Editing a minibinder against an Erythrobacter DUF4142 protein

A phenylalanine on a loop is the only aromatic residue in this site on the target, a DUF4142 domain-containing protein from Erythrobacter. The rest is mostly helical and rich in alanine, leucine, threonine and acidic residues. All structures and binding effects here are computational predictions, not measurements.

Target sequence: MRHRYFKVLIAASAATFLSACAGSSDKYPSLAIRDFERTQGQFTPLQAEEPAPIRAVATSQDLNDLVARAETSHGRFTRSQTNATALVRLAAGKSIESDDRQRALVALADLTAMRSDTAIALADLDLLTAEAATTFAPKEDIELARSKVETIITAQNRALDVLWQRLSQ

Starting binder, 78 residues: MWRWRQRRRLRRMFRELMRLIEAVAGHGERARRLARAVRRLYEEAMYTDDPYRQRMLEEKIEEAIAALRRRRRRQRRR

Residues numbered above 100 belong to the target; lower numbers are the binder's unless marked otherwise. The binder starts with helices 2 and 3 against a stretch running from L122 to K139. Each candidate is compared with the parent, the best design so far.

1. Scored the D50T/R70Y variant; predicted verdict strongly detrimental. In the parent, R70 on helix 3 forms a salt bridge with D126, while the loop residue D50 has no stable target contact. The candidate cannot be placed reliably on the target. Losing the charge pair is a plausible cause, but the two edits are not separated.

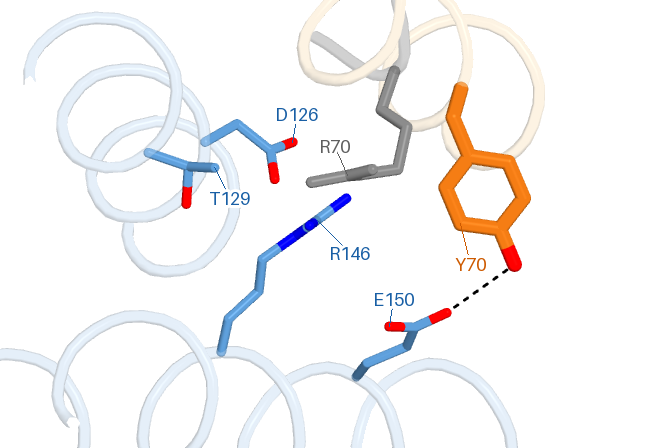
R70Y with target D126, T129, R146 and E150, showing the old side chain in gray, the new one in orange and target residues in blue. Only one of the repeated predictions is pictured each time, with dashes for its possible hydrogen bonds; the discussion ignores those that don't recur across predictions.

2. Quick pass on K60R: seems to help predicted binding. Both side chains rest against A133 and F136 from helix 3, close to the like charge of K139. Arginine adds a hydrogen bond to the A133 backbone, and the binder shifts. Its longer reach and additional hydrogen-bond donors probably account for the gain. K60R is carried forward.

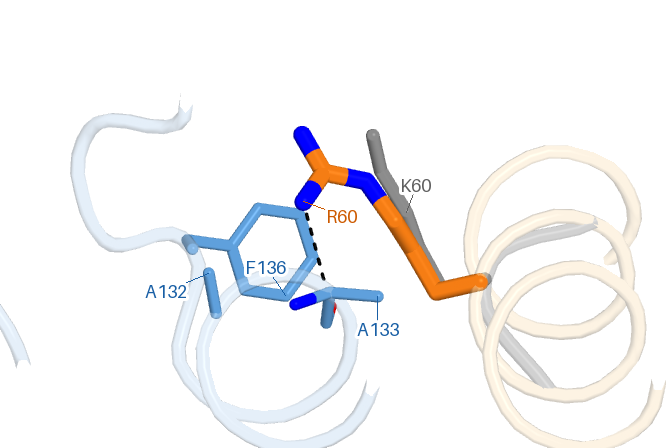
K60R with target A132, A133 and F136.

3. The R30M variant is predicted to bind the target less avidly than the parent. R30, on helix 2, lies against L127 and pairs with E131. Methionine touches both in a shifted pose but cannot form the salt bridge, which suggests that packing alone is not enough here.

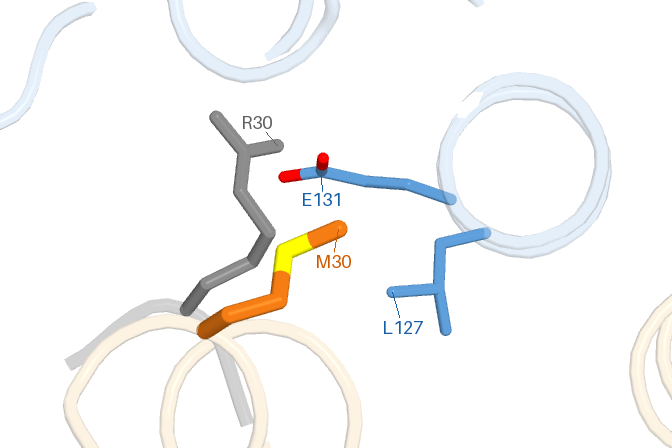
R30M with target L127 and E131.

4. R30L is a large loss for computed binding. Leucine keeps the L127 contact but no longer engages E131, and the binder moves. Uncharged like methionine, it is also shorter and branched, which may explain the steeper cost. R30 stays.

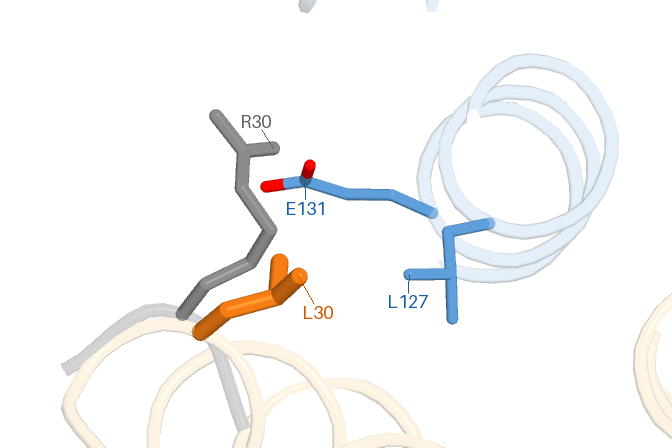
R30L with target L127 and E131.

5. Should the binder carry L41M, its affinity for the target is expected to fall. Leucine and methionine at this helix 2 position both sit against T134 and F136, so the contacts do not explain the drop. The more flexible methionine may cost more to hold in place. L41 stays.

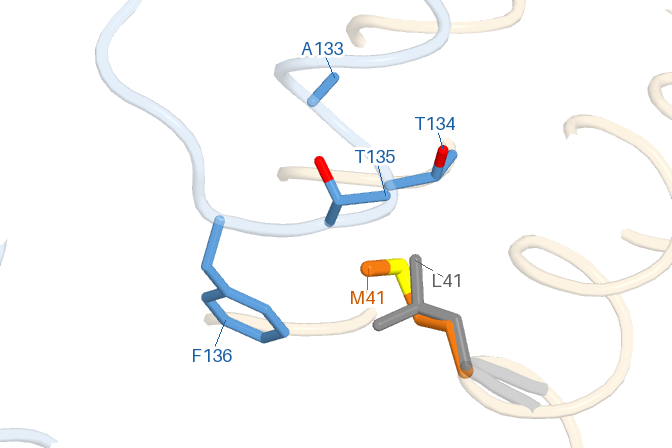
L41M with target A133, T134, T135 and F136.

6. The computed binding call for L68A is a large loss. L68, on helix 3, covers L127 and A130, whereas alanine makes no lasting contact. The binder resettles and brings A25 against L127, but this apparently cannot replace the hydrophobic surface that leucine buries. The edit is dropped.

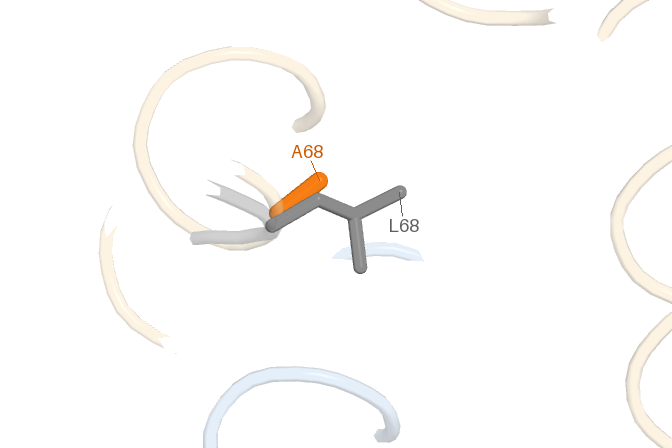
L68A, with the old binder overlaid on the new pose.

7. Scored the L68R variant; predicted verdict strongly detrimental. No dependable bound arrangement emerges, so there are no new contacts to inspect. A long, charged side chain probably suits the nonpolar patch of L127 and A130 poorly, since burying a charge means stripping away its water. L68 stays.

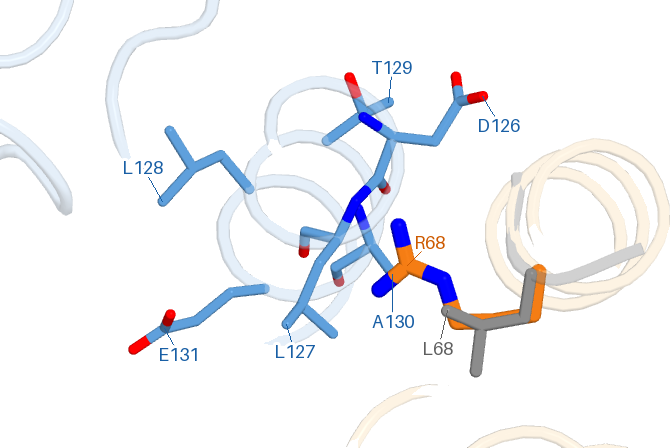
L68R overlaid on the earlier pose, with target D126 through E131.

8. Quick pass on D50E: seems neutral for predicted binding. Neither acid makes a persistent target contact from this loop, and the charge is unchanged. Elsewhere E63 gains packing against K139, with no evident benefit. The parent keeps D50.

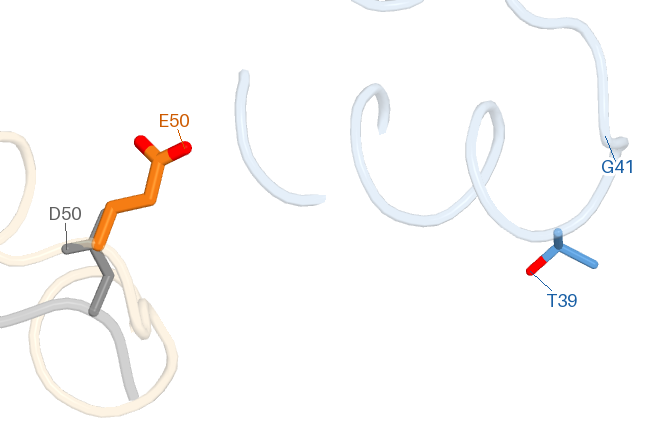
D50E with the target's T39 and G41.

9. The R74V variant is expected to bind the target more avidly than the parent. R74, late in helix 3, touches L122 and pairs with D126, but also lies near the positive R146. In the shifted pose, valine nestles against A119 and A123. A compact hydrophobe suits these alanines, and that fit, perhaps with less repulsion, seems to outweigh the lost salt bridge. R74V joins K60R in the parent.

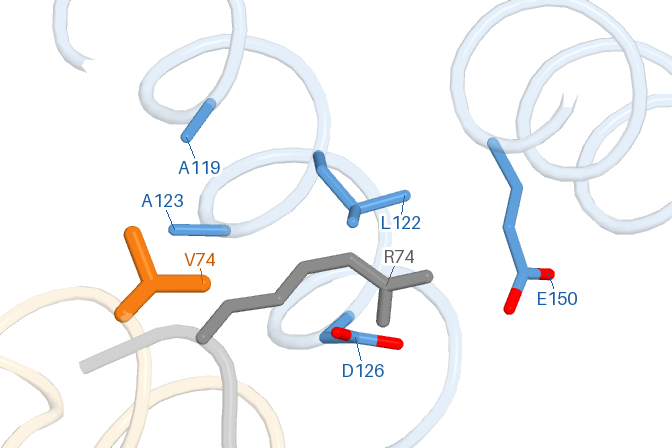
R74V with target A119, L122, A123 and D126.

10. R77N is binding-neutral in the prediction. R77, near the end of helix 3, has no regular target partner, and asparagine only grazes S116 as the pose adjusts. The position appears too peripheral for this swap to matter, and the edit is not kept.

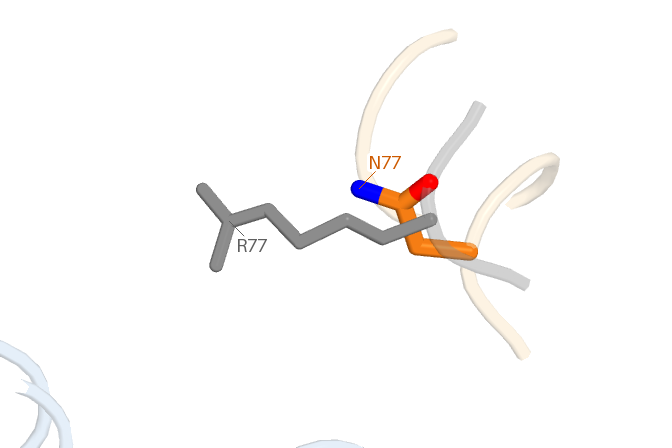
Close-up of R77N.

11. Should the binder carry R71Y, its modelled affinity falls sharply. R71, on helix 3, lies against A123 and L127, hydrogen bonds to the A123 backbone and forms a salt bridge with D124. Tyrosine preserves the packing but neither polar link, and the binder shifts, with L68 leaving L127. An aromatic ring appears a poor substitute for arginine's flexible stem and charged tip. R71 stays.

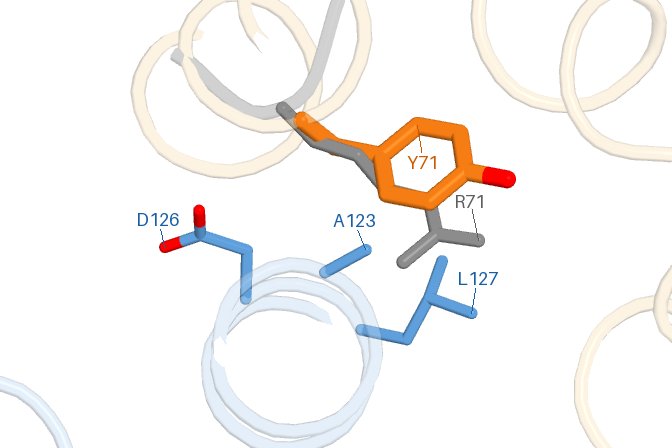
R71Y with target A123, D126 and L127.

12. The computed binding call for R70L is a large loss. R70 presses against D126 and R146 and forms a salt bridge with the former. Leucine only brushes the two in an altered pose. Pairing with D126 seems worth the nearby positive charge, a reading that also fits candidate 1. The parent is unchanged.

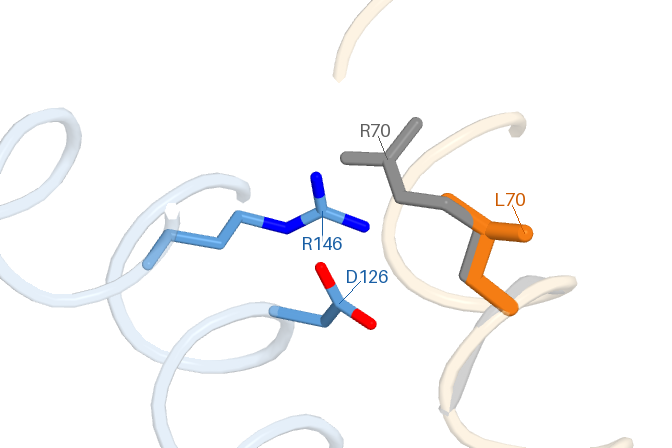
R70L with target D126 and R146.

13. Scored the W4G/L68V variant; predicted verdict strongly detrimental. Position 4, on helix 1, has no stable target contact either way, while valine scarcely reaches leucine's partners, L127 and A130. As the binder moves, R30 trades E131 for D124, and L34 and A37 leave T134. New contacts, including an R70 salt bridge to E143, do not compensate. Shortening residue 68 is the likelier cause given L68A, but glycine may also weaken helix 1. Neither edit is kept.

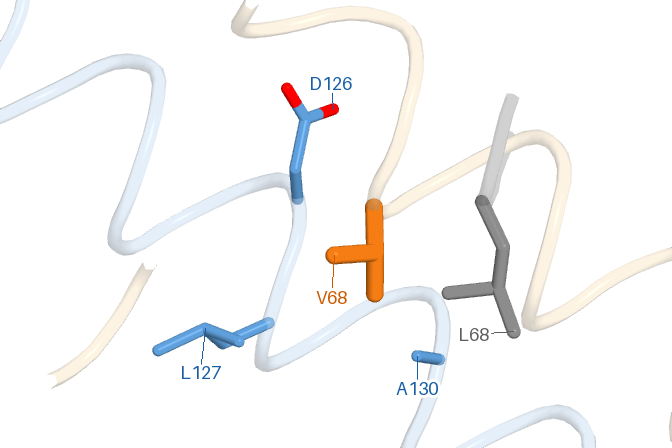
L68V with target D126, L127 and A130.

14. Quick pass on A31L/Q75I: seems to help predicted binding. Neither original residue holds onto the target. Now L31 on helix 2 meets L127, and I75 on helix 3 meets A123. In the new pose, H27 hydrogen bonds to D124 and touches L127, while R71 loses its D124 salt bridge and gains a backbone hydrogen bond to D126. A67 and R70 stop packing against D126. Wider hydrophobic coverage plausibly drives the gain, though neither edit can be credited alone. Both are carried forward.

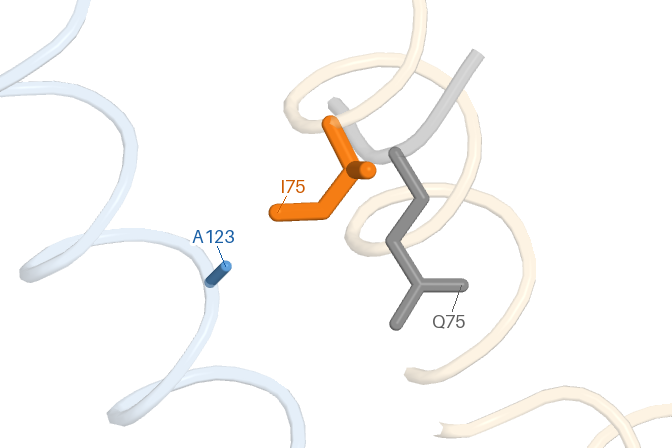
Q75I with target A123.

15. The R71Y variant of this new parent is predicted to bind far less avidly. Here R71 contacts A123 and D126, with its backbone hydrogen bonded to D126. Tyrosine keeps A123 but exchanges D126 for L127. The binder shifts, H27 loses D124 and L127, and R30 loses a hydrogen bond to the backbone of target V57. The ring may crowd the residues gathered around L127. The edit is dropped.

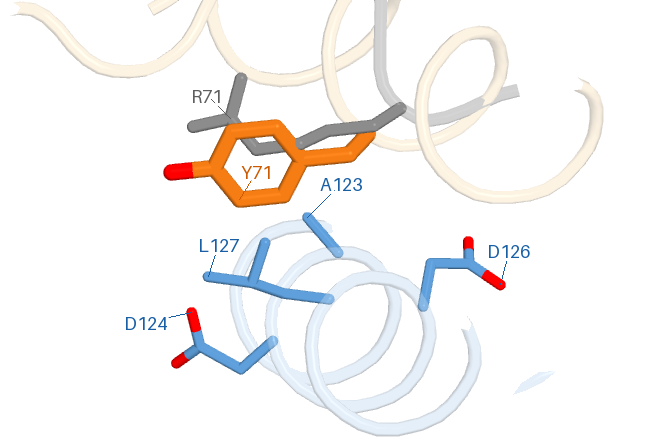
R71Y with target A123, D124, D126 and L127.

16. R71N is a large loss for modelled binding. Asparagine retains the packing against A123 and D126 and the backbone hydrogen bond, so local contacts do not explain the result. The pose changes, and the same H27 and R30 contacts disappear as in candidate 15, although V24 reaches L127 and R30 pairs with D124. Arginine's length or charge may help set the binder's overall position. R71 stays.

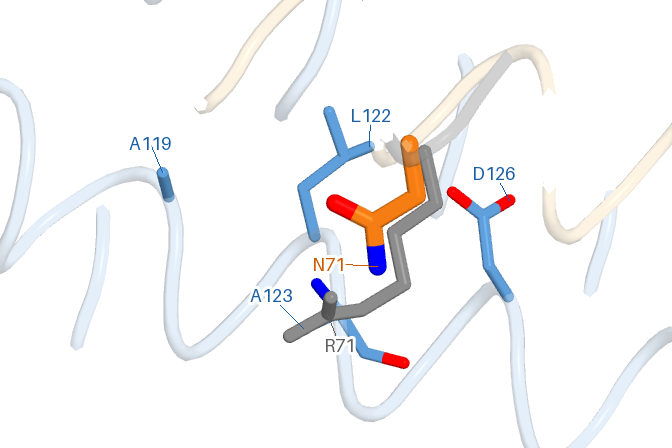
R71N with target A119, L122, A123 and D126.

The best design is candidate 14, carrying A31L/K60R/R74V/Q75I. It is predicted to bind far better than the start, with a confidently modelled interface.

Final sequence: MWRWRQRRRLRRMFRELMRLIEAVAGHGERLRRLARAVRRLYEEAMYTDDPYRQRMLEERIEEAIAALRRRRRVIRRR

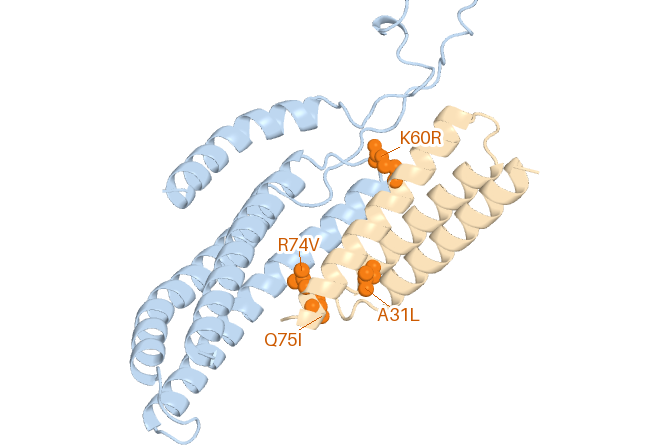
The final complex, with the target in pale blue, the binder in pale orange and side chains that differ from the start as orange spheres.

For this target, the predictions favor two helices that lay aliphatic side chains along its nonpolar stretch. A full-sized leucine suits position 68, over L127 and A130, and leucine is preferred to methionine at 41, beside T134 and F136. Compact valine suits 74, and L31 with I75 extends coverage of L127 and A123. L34, M56, L57, A64 and A67 also line the interface but are untested.

Around that core, the predictions favor arginine: at 30 for E131, at 70 for D126, at 60 for the A133 backbone, and at 71 beside A123 and D126. They argue against shrinking or charging residue 68, and against neutral replacements at 30, 70 or 71, even when local packing survives.